# Reading an Antibody Interface at the Active-Site Rim of a Phage Thioredoxin

The target is a thioredoxin from an uncultured Caudovirales phage. Its active-site region sets a mixed chemical problem. Trp12, Pro15, Ile39 and Val54 offer a shallow apolar surface with little to grip. Beside them sit a positive charge, Arg52, a negative one, Asp40, and stretches of exposed backbone that can form hydrogen bonds. A binder has to cover the greasy part without leaving the polar groups unsatisfied.

The binder is an antibody Fv, a VH and a VL domain. Substitutions are tried in turn, each on the best design so far, called the reference. Every gain, loss or null result described here is a computed estimate, not a measurement. Residues are numbered sequentially along each chain.

Target sequence: MNMKILKFSASWCGPCKMLSMTIKGIEDQIPYPVEEIDIDVNTEMAQKYSIRGVPTMVLVDGDKEVKRKVGAMTTPELKQFLSI

Starting design, the first reference: VH: EVQLVESGGGLVQPGGSLRLSCAASGFTLRNYVMHWVRQAPGKGLEWVASIDTEDGSTYYADSVKGRFTISADTSKNTAYLQMNSLRAEDTAVYYCARTFFLVDGGIYLHYWGQGTLVTVSS VL: DIQMTQSPSSLSASVGDRVTITCRASQSIYNNLAWYQQKPGKAPKLLIYSASFLQSGVPSRFSGSRSGTDFTLTISSLQPEDFATYYCQQGYNPTEYILTFGQGTKVEIK

The two are predicted to dock like this:
Amino acid sequence: MNMKILKFSASWCGPCKMLSMTIKGIEDQIPYPVEEIDIDVNTEMAQKYSIRGVPTMVLVDGDKEVKRKVGAMTTPELKQFLSI
Amino acid sequence: EVQLVESGGGLVQPGGSLRLSCAASGFTLRNYVMHWVRQAPGKGLEWVASIDTEDGSTYYADSVKGRFTISADTSKNTAYLQMNSLRAEDTAVYYCARTFFLVDGGIYLHYWGQGTLVTVSS
Amino acid sequence: DIQMTQSPSSLSASVGDRVTITCRASQSIYNNLAWYQQKPGKAPKLLIYSASFLQSGVPSRFSGSRSGTDFTLTISSLQPEDFATYYCQQGYNPTEYILTFGQGTKVEIK
């Protein structure tokens, strides 16, 4: 298993910053590494995952997408996404 | 330097047809949502139609359903609005617009063209 | 159908005034509301997205807020270039790209 979370965001994105605060609030409960990807800097990764909106969280196993969620999440929604 | 340029407006009689074009530059039409929004003289903005250029899904305001068709040709980087069975109340400036990214799952019109005038009159 | 009721339809104000425009959604749209500015003969310009976040390049005198289904655009100190018509727009359902604009608010020189 090589599970991680890709968080696609942008520096101009207010809701992306809100999601980061929510993630920080439960970071000790998150079972996977979270990799932050700025869509303006790493355009290749944004294209690879067909990112059409920010923020977007993608759970991957190696190179394979398991699931994704578009938009900021409340703490309950984030726990549901993580299955915790 | 995203640019949208509308063309194809003009004078047409009631019951007639007209095809509007929106030529895009500074981006490809793939993986974006394109919109038509109209504004009658002295009136407010009215959404007309949208197309998701990735899967081809289309959406229409009730006032134009069955008469208007939105489409896109990604090889020409151009979106279209085919307007049939035109009525006097369709007289408006027609803008094309583009959604850059969905932000927090919402739809916003980040880029607009300068509009093309359609006049429906006998 | 989600309807957007914008008020007032027009207002007169002087340079330096605080201006407030409201928009009410007919149902919950969460934060999925935009504000646009339109000057005569020009296309609209996005000012505020997601209820309260400024689009890049928009002056900080503009702000947006939400209370339930009520949304407010505020101009803290009106400038000469701010005399324009303002529209709200809902874009709540991303699976159906159905948009609705408010009726508009014309801000005129007093």

## The VL CDR2 loop

With VL Phe53→Met, the binder is predicted to bind the target less avidly, so the starting design remains the reference. Position 53 lies in CDR2 of VL. Neither version gives a dependable model of the complex, so contacts cannot explain the result. One inference is that the aromatic ring matters here, since methionine is apolar too but has no ring.

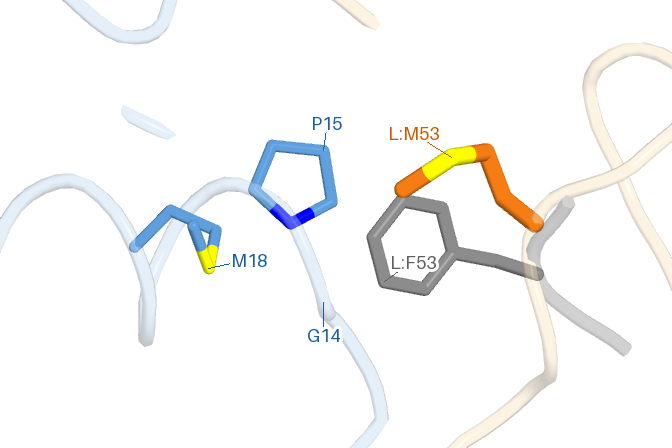
Close-up of VL Phe53→Met, with the old side chain in gray, the new one in orange, and target residues Gly14, Pro15 and Met18 in blue. Throughout, dashed lines are the polar contacts of just the one model drawn; a bond that most other predictions lack is treated as absent in the text.

Variant VL Phe53→Ser: predicted target affinity is lower than the reference's, and the substitution is not kept. Serine is small and polar, so it gives up both the ring and most of the apolar surface of phenylalanine. That probably costs something beside an apolar site, but again there is no reliable pose to show it.

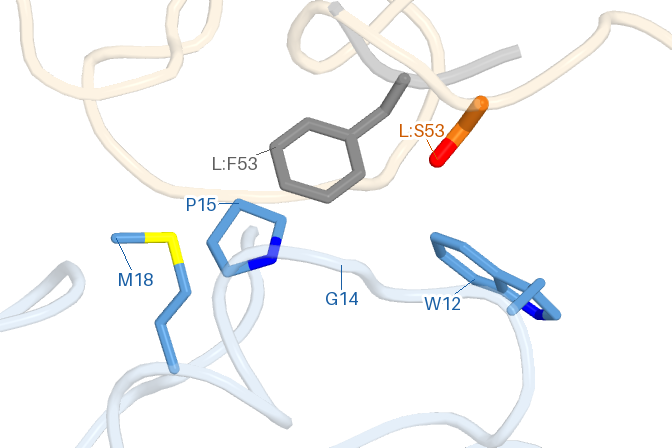
Close-up of VL Phe53→Ser, with target residues Trp12, Gly14, Pro15 and Met18.

## The VH CDR1 and CDR3 loops

Once VH Leu29→Tyr/Phe101→Val is made, the interaction with the target is predicted to be strengthened, and this pair becomes the new reference. Residue 29 is in CDR1 and residue 101 in CDR3. A usable pose now appears. In it, the Tyr29 side chain hydrogen-bonds to the backbone of target Ile39 and rests against that residue, while Val101 lies against target Trp12 and Ile39. Tyrosine can plausibly serve both the polar and the apolar side of this spot, but the two changes arrive together, so neither can claim the gain.

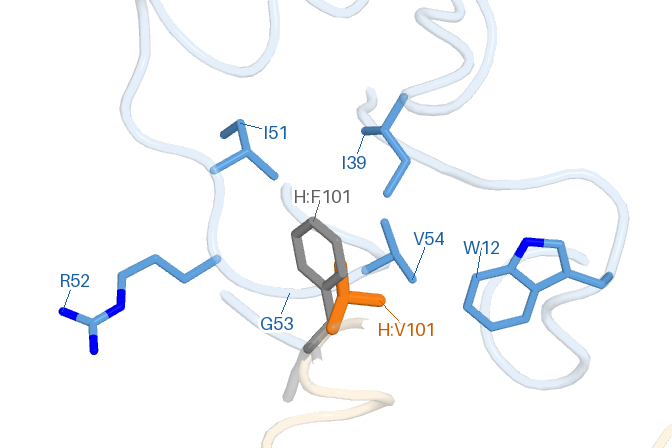
Close-up of VH Phe101→Val, with target residues Trp12, Ile39, Ile51, Arg52, Gly53 and Val54.

The effect of VH Arg30→Tyr/VL Ser50→Met on binding, judged against the reference, is a predicted reduction, and the reference stands. In the reference, Arg30 of VH CDR1 lies along target Gln47, and Ser50 of VL CDR2 only grazes target Pro15. The variant has no trustworthy pose, so the contacts do not show which substitution does the harm.

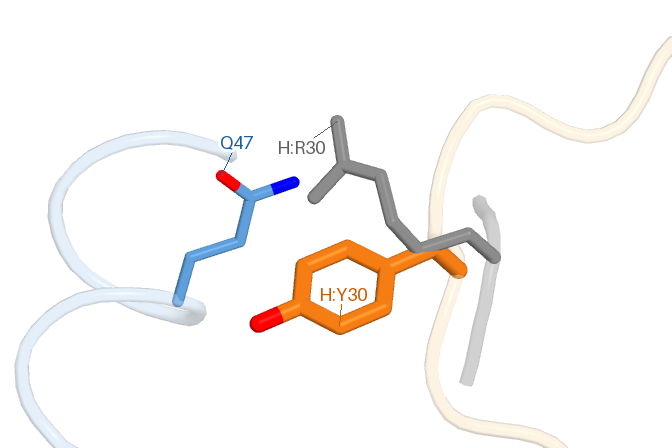
Close-up of VH Arg30→Tyr, with target residue Gln47.

## From the VL framework to the loops near Arg52

With VL Tyr49→Arg, the binder is expected to bind the target far less avidly, and the reference is unchanged. Tyr49 is a framework residue, yet in the reference its side chain hydrogen-bonds to the backbone of target Trp12 and Gly14. No confident placement survives the change. Arginine can also form hydrogen bonds, but it is longer, charged and not aromatic, so it is probably a poor stand-in beside this largely apolar stretch.

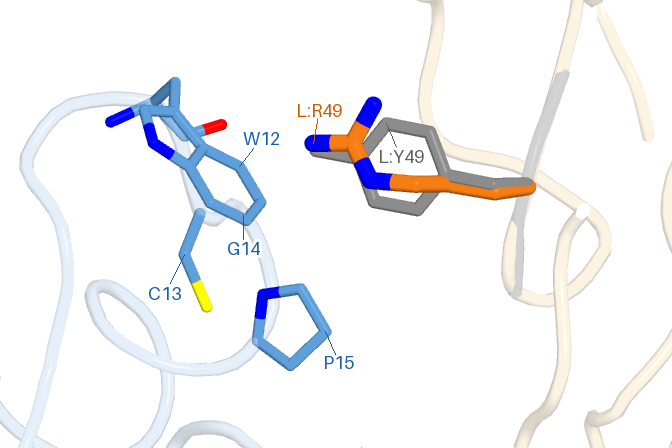
Close-up of VL Tyr49→Arg, the variant laid onto the earlier design's pose, with target residues Trp12, Cys13, Gly14 and Pro15.

Variant VH Tyr32→Ile: predicted target affinity is higher than the reference's, and isoleucine is carried forward. Tyr32, in CDR1, has no lasting contact with the target. Ile32 settles against target Arg52, perhaps because a compact apolar side chain suits the hydrocarbon part of the arginine. The gain comes despite losses elsewhere: VH Tyr29 no longer packs against Ile39, nor VH Phe100 against Trp12.

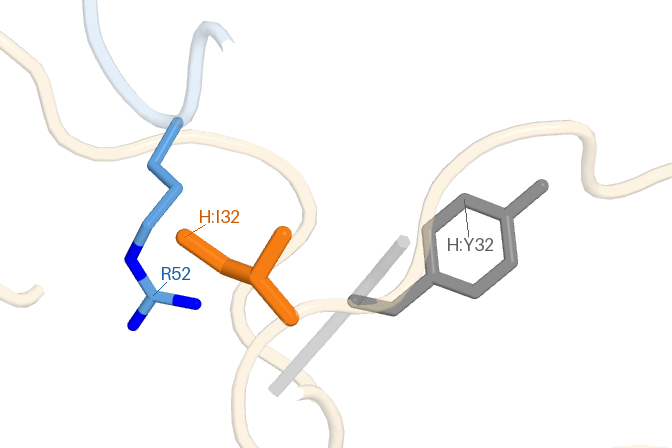
Close-up of VH Tyr32→Ile, with target residue Arg52.

Once VH Val103→Pro is made, the interaction with the target is predicted to be severely undermined, and the reference stays as it was. Val103, in CDR3, nestles against target Trp12 and Pro15. With proline no confident pose remains. Proline is apolar as well, so the likelier problem is its ring, which restricts the backbone and may keep the loop from its working shape.

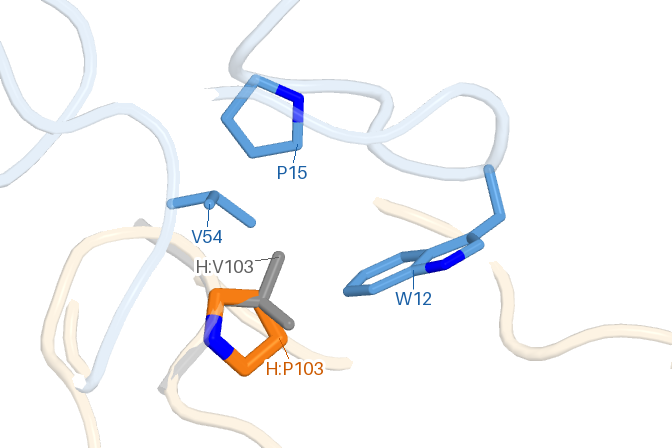
Close-up of VH Val103→Pro, with target residues Trp12, Pro15 and Val54.

The effect of VL Tyr97→Leu on binding, judged against the reference, is predicted to be neutral, and the reference keeps its tyrosine. Tyr97, in CDR3 of VL, hydrogen-bonds to target Arg52. Leucine, whose side chain cannot do so, has no steady contact at all. Losing the bond at so little predicted cost suggests that it adds little in this setting.

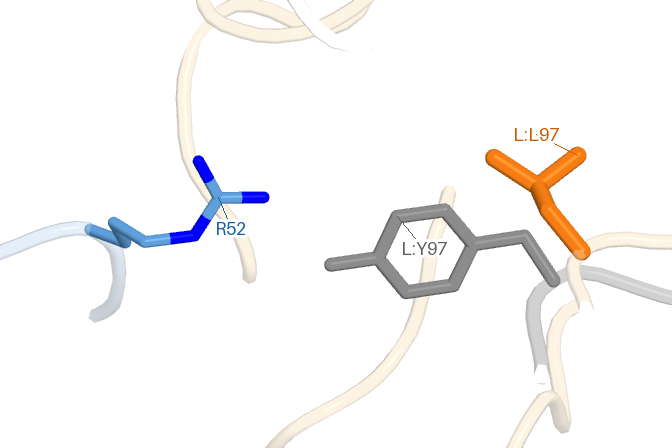
Close-up of VL Tyr97→Leu, with target residue Arg52.

## The VH CDR3 loop and its VL neighbours

With VH Gly105→Val/VL Phe53→Leu, the binder is predicted to bind the target far less avidly, and neither substitution is kept. Gly105, in VH CDR3, only brushes target Val70. Phe53, now visible in a pose, packs against target Gly14, Pro15 and Met18. Both sets of contacts vanish along with the confident pose. Leucine lacks the aromatic ring, as methionine and serine did, which may be part of the trouble, but the added bulk at 105 could be to blame as well.

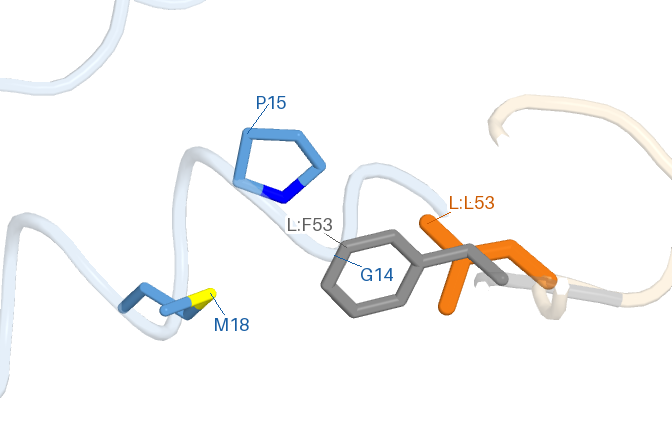
Close-up of VL Phe53→Leu, with target residues Gly14, Pro15 and Met18.

Variant VH Tyr29→Leu/Val101→Trp: predicted target affinity is much lower than the reference's, which therefore stands. Tyr29 touches target Asp40 only lightly, and Leu29 has no steady contact. Val101 packs against Trp12, Ile39, Gly53 and Val54; Trp101 gives up Val54 but reaches Ile51 and Arg52. Around Arg52, VH Glu54 gains packing while VH Ile32 and VL Tyr97 lose their contacts. The bulky tryptophan may be crowding its neighbours, though the change at 29 could also contribute.

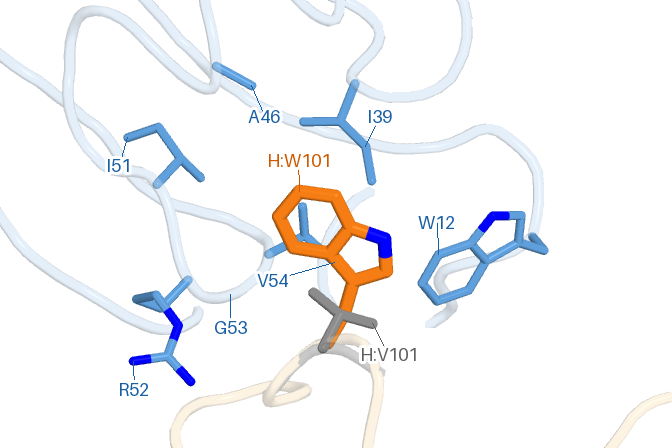
Close-up of VH Val101→Trp, with target residues Trp12, Ile39, Ala46, Ile51, Arg52, Gly53 and Val54.

Once VH Asp104→Leu/VL Tyr97→Gly is made, the interaction with the target is predicted to be badly undermined, and the reference is retained. Asp104, in VH CDR3, packs against target Pro15, pairs backbone to backbone with Val54, and uses its side chain to hydrogen-bond to the backbone of Ala72. Tyr97 holds its bond to Arg52. None of this persists in a confident pose. Leucine cannot replace the polar side chain of aspartate, and Tyr97→Leu was neutral, so suspicion falls on 104. Glycine is not leucine, however, and the pair leaves the question open.

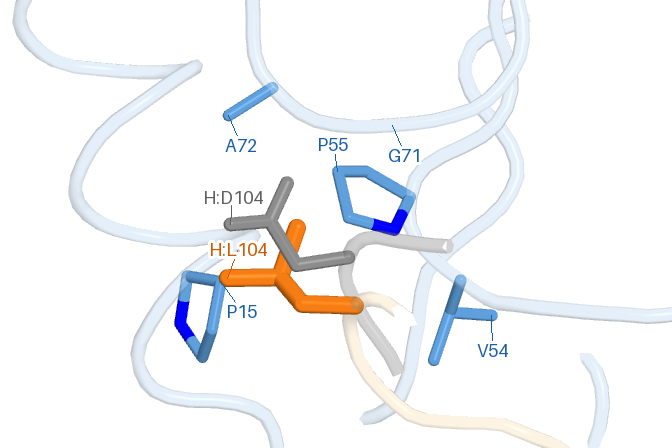
Close-up of VH Asp104→Leu, with target residues Pro15, Val54, Pro55, Gly71 and Ala72.

## The VH loops facing Arg52 and Asp40

The effect of VH Asp52→Asn on binding, judged against the reference, is a predicted reduction, and aspartate stays. Asp52, in CDR2, forms a salt bridge with target Arg52. Asparagine is nearly the same size but uncharged, and it makes only slight contact with the arginine. The lost charge pairing is the natural inference.

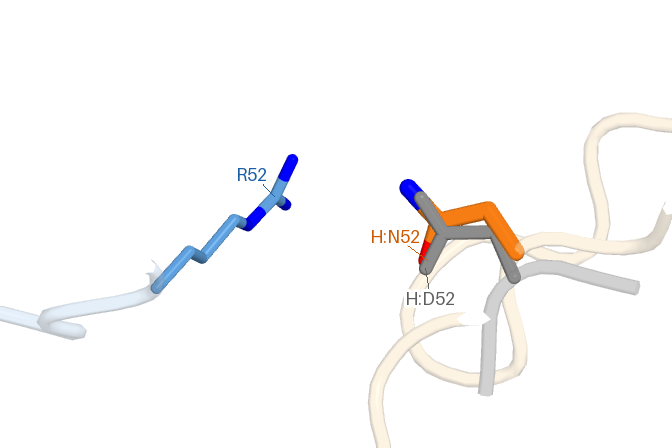
Close-up of VH Asp52→Asn, with target residue Arg52.

With VH Tyr29→Leu/VL Asn32→Tyr, the binder is predicted to bind the target far less avidly, leaving the reference in place. Tyr29 lies lightly against target Asp40, and Asn32, in VL CDR1, has no lasting contact. Neither new residue has a confident placement. Such modest starting contacts do not account for so large a drop, and the pairing hides which change matters more.

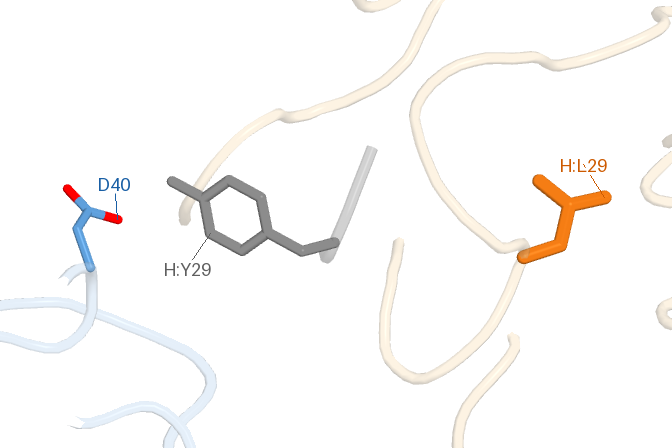
Close-up of VH Tyr29→Leu, the variant laid onto the earlier design's pose, with target residue Asp40.

Variant VH Leu102→Phe: predicted target affinity is higher than the reference's, and phenylalanine is carried forward. Residue 102, in CDR3, packs against target Arg52 and pairs backbone to backbone with Arg52 and Val54, both before and after. Elsewhere VH Glu54 gains packing on Arg52, while VL Tyr97 loses its hydrogen bond there. The contacts explain little of the gain; a larger, aromatic side chain may simply cover the arginine better.

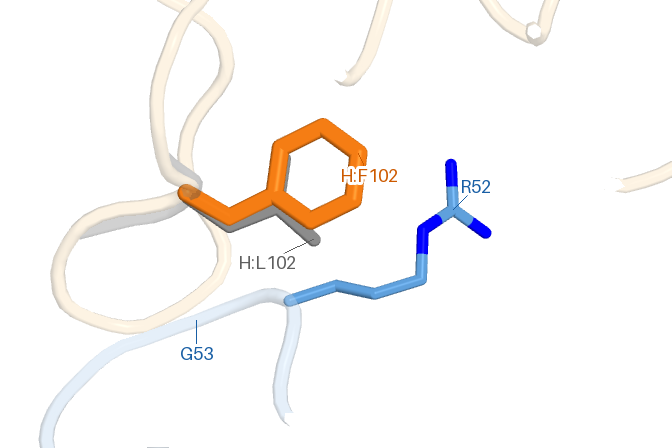
Close-up of VH Leu102→Phe, with target residues Arg52 and Gly53.

Once VH Tyr29→Leu is made, the interaction with the target is predicted to be severely undermined, and the reference keeps Tyr29. This time the substitution stands alone. Tyr29 now hydrogen-bonds to target Asp40 and packs against Thr43; Leu29 has no steady contact, and VH Ile32 loses its packing on Arg52. Leucine's side chain cannot form the hydrogen bond, which probably accounts for part of the drop.

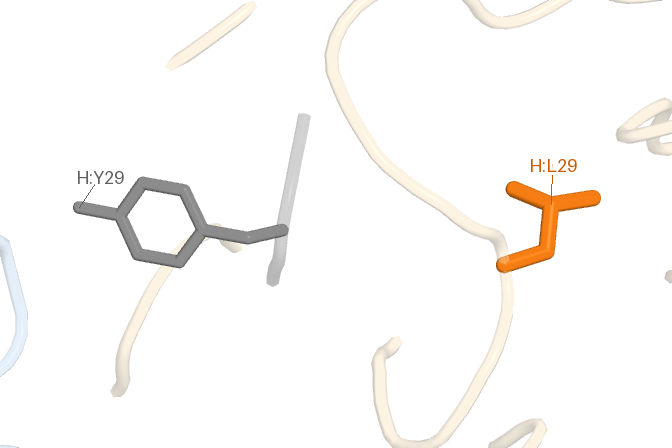
Close-up of VH Tyr29→Leu, the old binder laid onto the new pose, with no target residue close enough to be drawn.

## The assembled interface

The overall best design carries VH Tyr29, Ile32, Val101 and Phe102. It is predicted to bind far better than the starting design, and its modelled interface is moderately confident.

Final design: VH: EVQLVESGGGLVQPGGSLRLSCAASGFTYRNIVMHWVRQAPGKGLEWVASIDTEDGSTYYADSVKGRFTISADTSKNTAYLQMNSLRAEDTAVYYCARTFVFVDGGIYLHYWGQGTLVTVSS VL: DIQMTQSPSSLSASVGDRVTITCRASQSIYNNLAWYQQKPGKAPKLLIYSASFLQSGVPSRFSGSRSGTDFTLTISSLQPEDFATYYCQQGYNPTEYILTFGQGTKVEIK

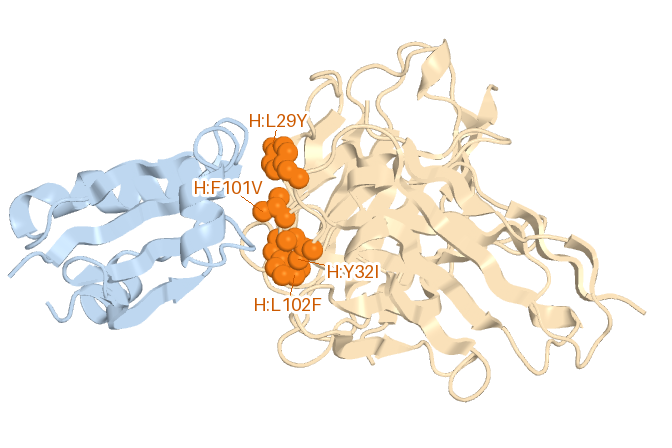
The whole final complex, with the target in pale blue, the binder in pale orange, and the side chains that differ from the start as orange spheres.

## What this target wants from a binder

The predictions favor an apolar core ringed by well-placed polar groups. Against Trp12, Pro15, Ile39 and Val54, VH CDR3 supplies compact valines at 101 and 103. Proline at 103 is best avoided; tryptophan at 101 looks risky, though it was tried only together with the loss of Tyr29.

Arg52 wants negative charge and cover. VH Asp52 should keep its charge, and VH Glu54, never varied, also forms a salt bridge there. Ile32 and Phe102 of VH add apolar cover, each favored over the residue it replaced. VL Tyr97 appears replaceable by leucine.

At the edges, VH Tyr29 should stay a tyrosine, able to reach Asp40 and Thr43. VL Tyr49 should keep its hydrogen bonds to the backbone of Trp12 and Gly14, and arginine should be avoided there. VL Phe53 seems to need its aromatic ring: methionine and serine each fared worse alone, and leucine did so in a pair. VH Asp104 is probably worth keeping for its polar contacts, though no variant tests it alone.